User: What chemical problem does this site on a thioredoxin domain-containing protein from unclassified Candidatus Omnitrophota pose for a nanobody?

Target: MRKKFKVLAVVAVISTSSFVFGQSSPQAKVIAHYFHGSFRCVTCTNMEKYSKEAIETNFKDDLASGRLEFKAVNIEERGNEHFVDDYKLYTKSLILSRVKDGKEVKSKNLDKIWELARNKQKFMDYVTGEIREFMKDTQ

Starting nanobody: QVQLVESGGGLVQAGGSLRLSCAASGFTEDDYHRAWYRQAPGKEREWVAAINNIDGRTKYADSVKGRFTISRDNAKNTVYLQMNSLKPEDTAVYYCYVLGRYIYWGQGTQVTVSA

Co-folded model of the target and the binder:
């Protein structure tokens, strides 16, 4: 199975800022990808919502600086099909990706989200704790 | 234990038709949908069509709209892909796919469309 670089053009996003309006986005960042399909169920929608809420509540400064980003990705849309192979996805998943100089250097599947999907607070605590741990060496 | 078994692949001339089948077993009654993917030699695997298990809604890739039809027979737990007006660019291994909590793949069935 071939590994492909993510289509995510992190470099392109950060290269368009005018220097008059301050600094570009950081070259080292963490992206939290929530991977889902075209037909959305309640559990799938809730896990996206809880993930986003945990990130927005507990990582405001990291979001503002661009060190952390949340993306919901439909793996069934054209151009996104490669993510299944790239991360060996076997579930709808929340994947943390550390990107440095436009390249992914580490990833982690937060695979407990399904066990926690019916308990919002435990879900959010899990996601928050895992992101904090994953971000330790991006400071 | 989930099993997905594809059948109906083969060799056909351009303009012809084939009907693929995917029989499924071992699923619980979870919210899921069924789909077909395909992979041509040297190309990325691409999504083709999907059908929602609960409400029967369908979606199609632009490259197959109007030519392919996905349908289901719940009594047989089987999903079909009717492929009409086949073109050489439809040549690929076609994979049955289930997306619920888990992603499941069939073994694939070869479709070859000769000019």
């Amino acid at each position: 199975m071939r590994k492909k670089f993510k289509v995510l053009a992190v470099v392109a996003v950060i290269s368009t800022s005018s220097f008059v309006f301050g600094q570009s986005s950081p070259q080292a960042k963490v992206i939290a990808h929530y991977f889902h399909g075209s037909f959305r169920c309640v559990t799938c929608t809730n896990m996206e919502k809880y993930s986003k809420e945990a990130i927005e509540t507990n990582f405001k400064d990291d979001l503002a600086s661009g060190r952390l980003e949340f993306k919901a990705v439909n793996i069934e849309e054209r151009g996104n099909e490669h993510f299944v192979d790239d991360y060996k996805l076997y579930t709808k998943s929340l994947i943390l990706s550390r990107v440095k100089d436009g390249k992914e250097v580490k990833s982690k599947n937060l695979d407990k989200i399904w066990e926690l999907a019916r308990n919002k607070q435990k879900f959010m605590d899990y996601v928050t704790g895992e992101i904090r741990e994953f971000m330790k060496d991006t400071q | 234990q989930v099993q997905l078994v594809e059948s109906g692949g083969g060799l056909v001339q351009a303009g012809g038709s084939l009907r693929l089948s995917c029989a499924a077993s071992g699923f619980t009654e979870d919210d899921y949908h069924r789909a077909w993917y395909r992979q041509a030699p040297g190309k990325e695997r691409e999504w083709v069509a999907a059908i929602n298990n609960i409400d029967g809604r369908t979606k199609y890739a632009d490259s197959v709209k109007g030519r392919f039809t996905i349908s289901r027979d719940n009594a047989k737990n089987t999903v079909y892909l009717q492929m009409n007006s086949l073109k050489p660019e439809d040549t690929a291994v076609y994979y049955c796919y289930v997306l619920g909590r888990y992603i499941y793949w069939g073994q694939g069935t070869q479709v070859t469309v000769s000019a």

Reply: The nanobody has to cover aromatic side chains, including target F39, Y90 and W114, while giving polar partners to the nearby acids, target E76, E81 and D85. Burying a ring is generally favorable, but burying an unpaired charge is costly.

All structures and binding outcomes here are computed, not measured. Numbering is sequential along each chain rather than by an antibody scheme, and residues belong to the binder unless marked as the target's. Each candidate is compared with its parent, the best design so far.

User: If the binder carries D55G, R57G and Y97F, does binding get stronger?

Reply: No, it is predicted to weaken, so the starting design stays the parent. In CDR2, G57 gives up most of arginine's packing against target F39, while position 55 has no lasting contact either way. In CDR3, F97 lacks the hydroxyl that hydrogen-bonds to target E76. W47 gains a bond to that acid and K59 meets target S38, apparently without making up the difference.

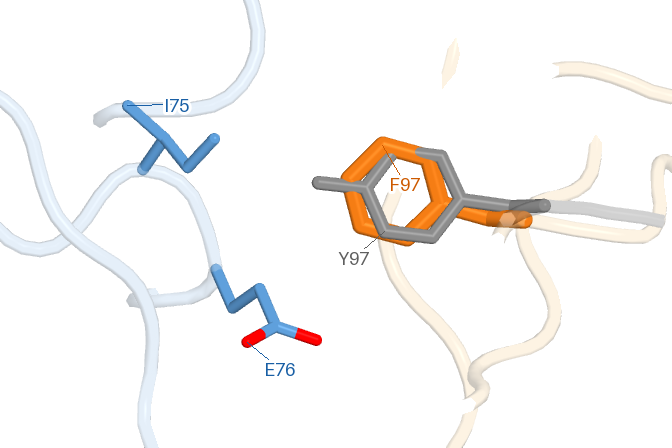
Y97F is shown beside target I75 and E76, with the old side chain gray, the new one orange and target residues blue. These views use one predicted model apiece and draw its polar contacts as dashes; the description keeps to bonds found in a majority of the models.

User: Suppose D31H, Y102F and I103S go in. What happens to binding?

Reply: Predicted binding drops sharply. In the parent, D31 touches target C41, Y102 lies against target Y90 and T91, and I103 covers both of those and target L89. The candidate has no reliable pose. Losing isoleucine's hydrophobic bulk is a plausible cause, but the mutations cannot be separated here.

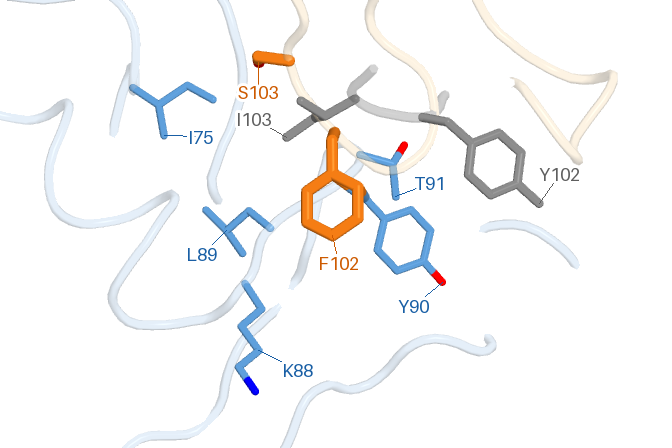
I103S and Y102F are shown with target I75, K88, L89, Y90 and T91.

User: How does D55G alone compare with the parent?

Reply: It probably matches the parent and is not kept. Neither residue holds a contact with the target, which suggests that the earlier loss involving D55G owes more to its companion mutations.

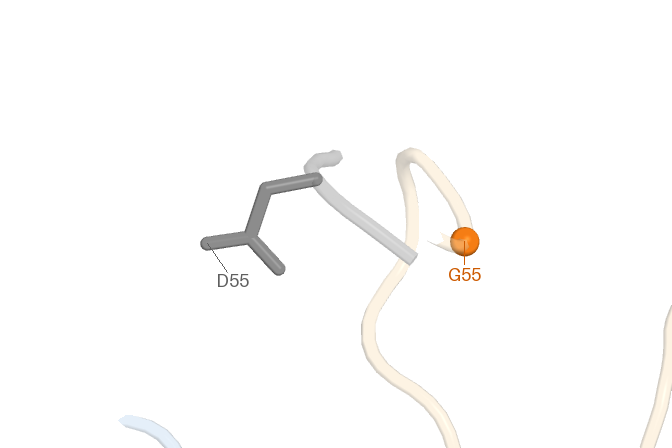
D55G is shown with the old binder laid onto the new pose and no target residue near enough to draw.

User: Is R101L likely to compromise the hold on the target?

Reply: Yes, the modelled hold is much weaker. R101 rests against target W114 and forms a backbone-to-backbone hydrogen bond with target K92. Leucine has the same backbone groups, yet the candidate cannot be placed with confidence. A branched, wholly nonpolar side chain may suit this spot poorly.

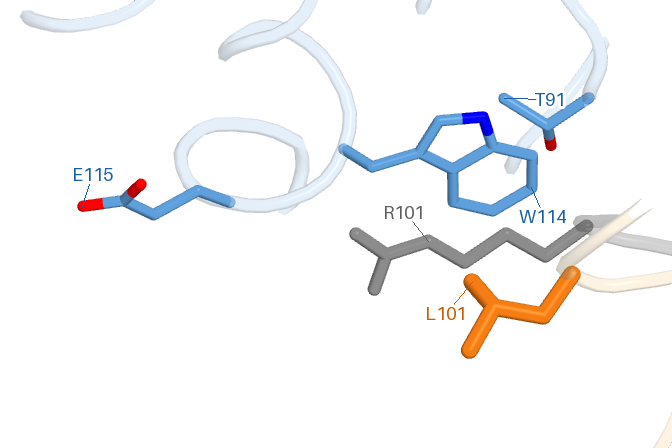
R101L is shown with target T91, W114 and E115.

User: Where does H33V belong: stronger binder, weaker binder or no change?

Reply: Weaker binder, by a large predicted margin. H33 in CDR1 packs against target F39 and E76 and hydrogen-bonds to the latter. Valine offers neither a ring nor a polar group, so it probably fails at both jobs, though its pose is too uncertain to confirm this.

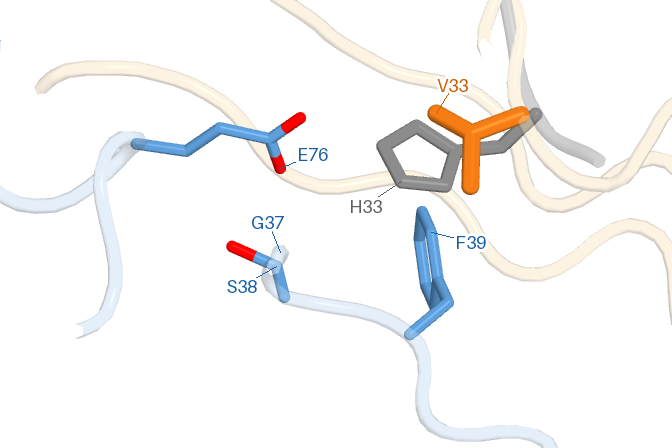
H33V is laid onto the parent's pose beside target G37, S38, F39 and E76.

User: Would carrying D31E, Y97F and Y102R strengthen binding?

Reply: No, it is expected to weaken greatly. E31 still touches target C41, but F97 loses the hydrogen bond to target E76, even as W47 gains one. R102 keeps contact with target Y90 but not T91, and neighboring R101 loses its backbone bond to target K92. This hints at a disturbed CDR3 without singling out a mutation.

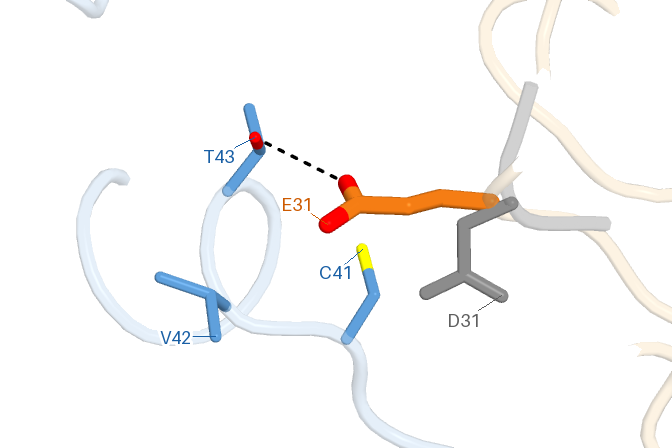
D31E is shown with target C41, V42 and T43.

User: What happens to binding with Y97V?

Reply: Predicted binding increases, and this candidate becomes the parent. Valine gives up tyrosine's hydrogen bond to target E76 and makes no lasting contact itself. However, W47 now bonds to that acid, H33 reaches target G37, and L99 shifts from target K92 to target I75. The smaller residue may let its neighbors settle more favorably.

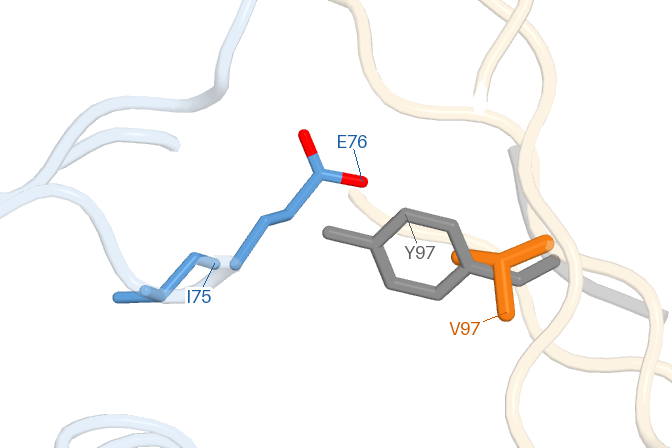
Y97V is shown with target I75 and E76.

User: Evaluate Y102W against this parent.

Reply: It probably underperforms, so Y102 stays. Both rings lie against target Y90 and T91, and the contacts do not explain the loss. The larger indole may simply fit less comfortably.

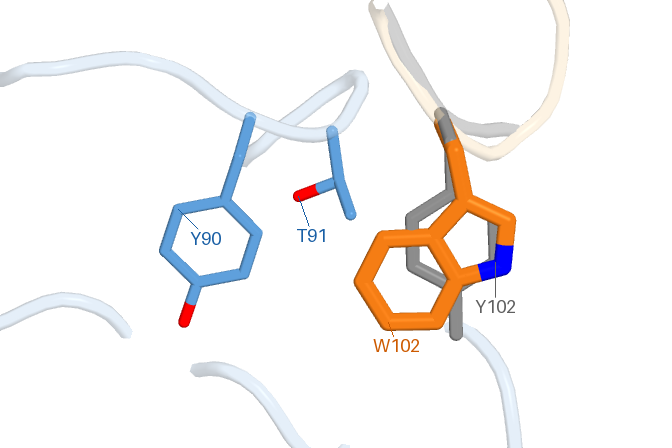
Y102W is shown with target Y90 and T91.

User: Would Y102F compromise the hold?

Reply: Unlikely; the predicted hold stays about the same, and the parent is retained. Phenylalanine preserves the packing against target Y90 and T91, suggesting that the hydroxyl is dispensable. Elsewhere, Y37 gains contact with target E81 while A50 loses contact with target F39.

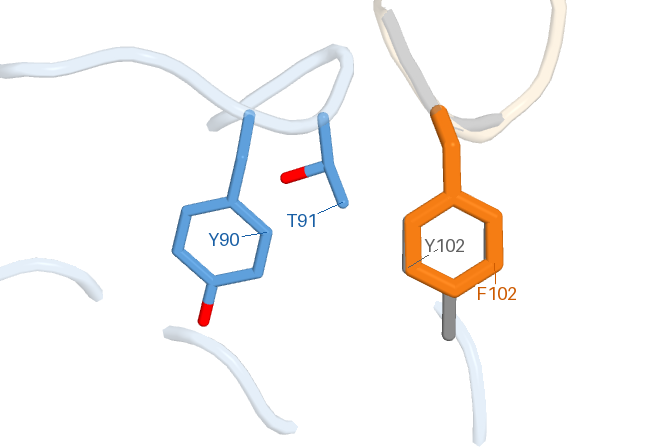
Y102F is shown with target Y90 and T91.

User: Sort R101Q as stronger, weaker or unchanged.

Reply: Unchanged in the prediction, so R101 stays. Glutamine keeps both the backbone bond to target K92 and the contact with target W114. Set beside the leucine result, this suggests that a flexible side chain with a polar tip is enough, even without a positive charge.

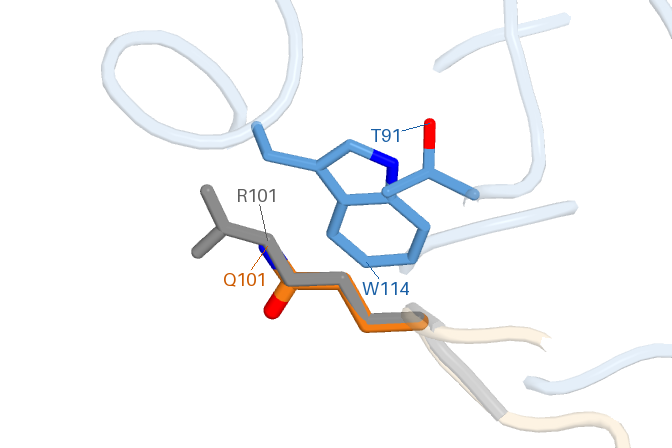
R101Q is shown with target T91 and W114.

User: If the binder carries R34W, does it bind more strongly?

Reply: Yes, computed binding strengthens, and R34W joins Y97V in the parent. Neither residue at this CDR1 position steadily touches the target. L99 loses contact with target I75 and I103 with target L89, so the contacts offer no explanation. Tryptophan might support the nanobody's own fold, but that is conjecture.

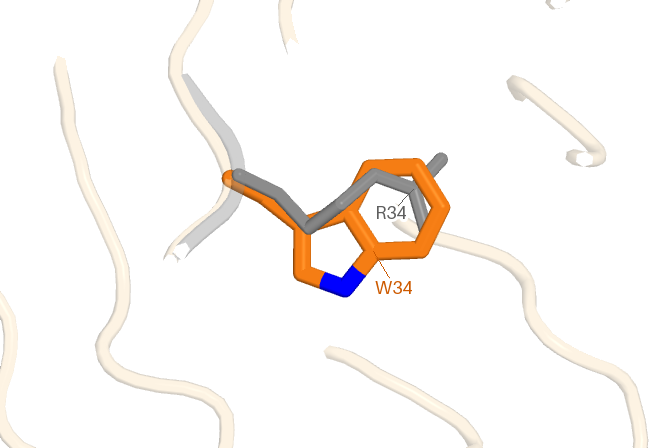
R34W is shown with no target residue near enough to draw.

User: Suppose D31T, Y102W and I103M come together. How does binding respond?

Reply: It falls steeply in the prediction. T31 still meets target C41, and W102 still meets target Y90 and T91. M103 keeps its packing and backbone bond with target Y90 but trades target T91 for I75. R101 gains a backbone bond to target T91, while W47 loses its bond to target E76. Y102W is unfavorable alone in the previous parent and may account for some of the loss.

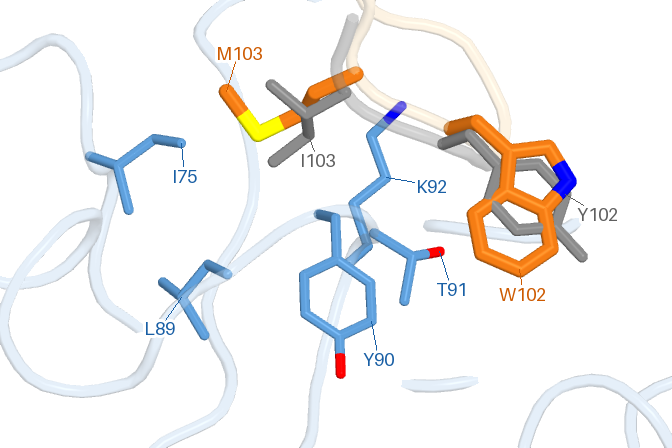
I103M and Y102W are shown with target I75, L89, Y90, T91 and K92.

User: How does a candidate with K59I, G100N and R101W compare?

Reply: It probably falls far short of the parent, and no dependable pose emerges. In the parent, K59 bonds to the backbone of target S38 and leans on target F39. The backbones of G100 and R101 bond to target K92, and R101 also touches target W114 and forms a salt bridge with target E115. Isoleucine removes a hydrogen-bond donor, asparagine restricts the backbone, and tryptophan swaps charge for bulk; any could contribute.

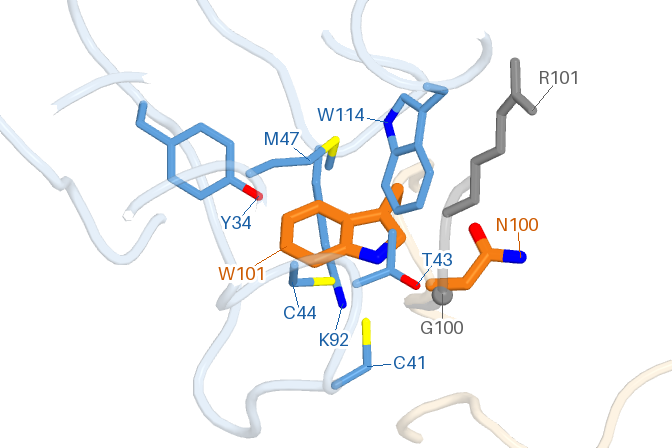
R101W and G100N are laid onto the parent's pose beside target Y34, C41, T43, C44, M47, K92 and W114.

User: Are I54R, R57G and V97F likely to loosen the hold?

Reply: Unlikely; the hold is predicted to tighten, and all three pass into the parent. Position 54 has no steady target contact before or after, and G57 only grazes target F39, where arginine packs. F97 reaches target E76, which valine does not. L99 moves from target E76 to K92, I103 regains target L89, and A50 eases off target F39.

R57G and F97 also occur together in an earlier losing candidate, so their effect may depend on the surrounding sequence. No single mutation can take the credit.

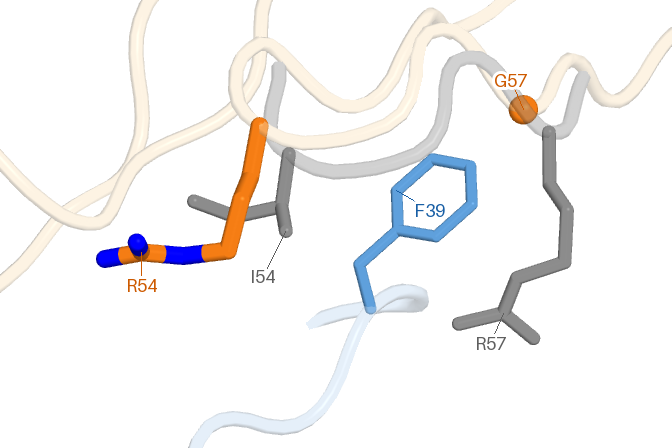
R57G and I54R are shown with target F39.

User: Which bin fits A50V, N52I and I103N together: stronger, weaker or no change?

Reply: Much weaker, as modelled, with no trustworthy pose. In the parent, A50 just brushes target F39 and E76, N52 packs against target F39, and I103 covers target L89, Y90 and T91. Polar asparagine may be a poor substitute at 103, though the CDR2 mutations could also be responsible.

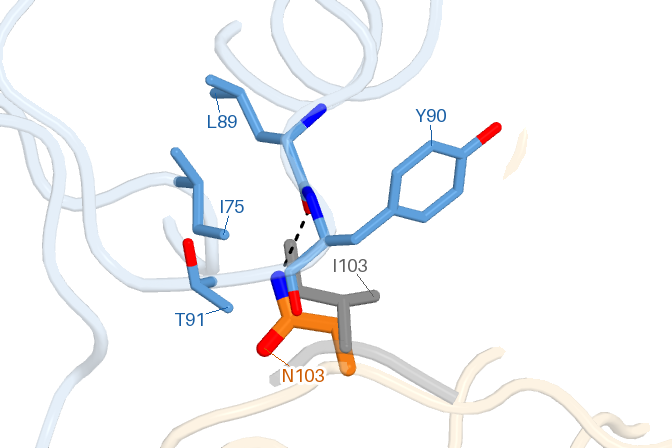
I103N is shown with target I75, L89, Y90 and T91.

User: Would A50I alone make binding stronger?

Reply: No, predicted binding is far weaker. Isoleucine packs against target F39 and E76, which alanine hardly reaches, but the nearby framework contacts rearrange. Y37 loses target E81, and W47 exchanges its bonds to target E76 and E81 for ones to the backbone of target E76 and to target R78. E46 also gains a salt bridge with target R78. The added bulk seems to displace a better arrangement around the acids.

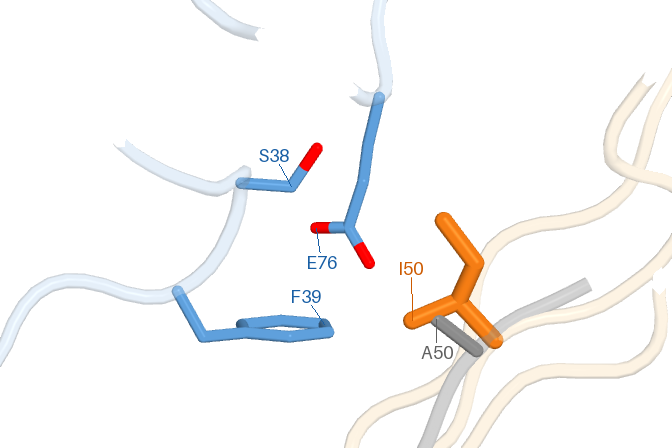
A50I is shown with target S38, F39 and E76.

User: Which design is best overall, and what does this target want from a binder?

Reply: The best carries R34W, I54R, R57G and Y97F, the last reached by way of valine. It is predicted to bind far better than the start, with a confidently modelled interface.

Final nanobody: QVQLVESGGGLVQAGGSLRLSCAASGFTEDDYHWAWYRQAPGKEREWVAAINNRDGGTKYADSVKGRFTISRDNAKNTVYLQMNSLKPEDTAVYYCFVLGRYIYWGQGTQVTVSA

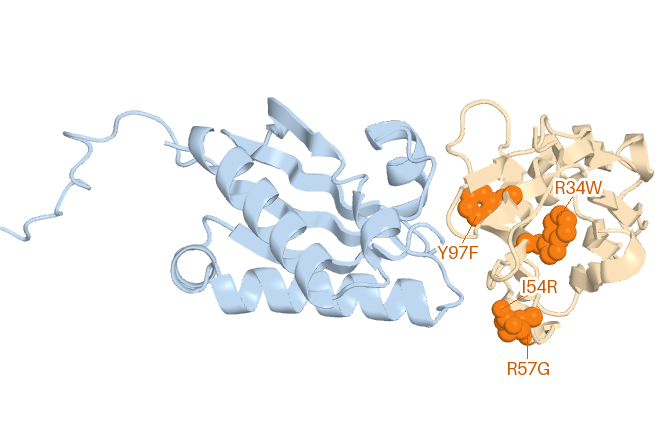
The whole final complex is shown with the target pale blue, the binder pale orange and side chains that differ from the start as orange spheres.

The predictions favor polar partners for the target's acids: H33 and W47 hydrogen-bond to target E76, the W47 backbone bonds to target E81, and R45 pairs with target D85. Around them, H33, N52 and K59 cover target F39, while framework Y37 and W105 meet target E81 and V84, respectively.

They also favor a CDR3 whose backbone bonds to target K92 through positions 100 and 101, and to target Y90 through 103. The preferred side chains are arginine or glutamine at 101, tyrosine or phenylalanine at 102, and probably isoleucine at 103, though its replacements appear only in combinations. Valine improves on tyrosine at 97, phenylalanine's value there seems to depend on context, and tryptophan helps at 34 without steady target contact.

The predictions argue against valine at 33, leucine at 101, tryptophan at 102 and isoleucine at 50. At this site, extra hydrophobic contact appears to be a poor trade when it disturbs the hydrogen bonds around it.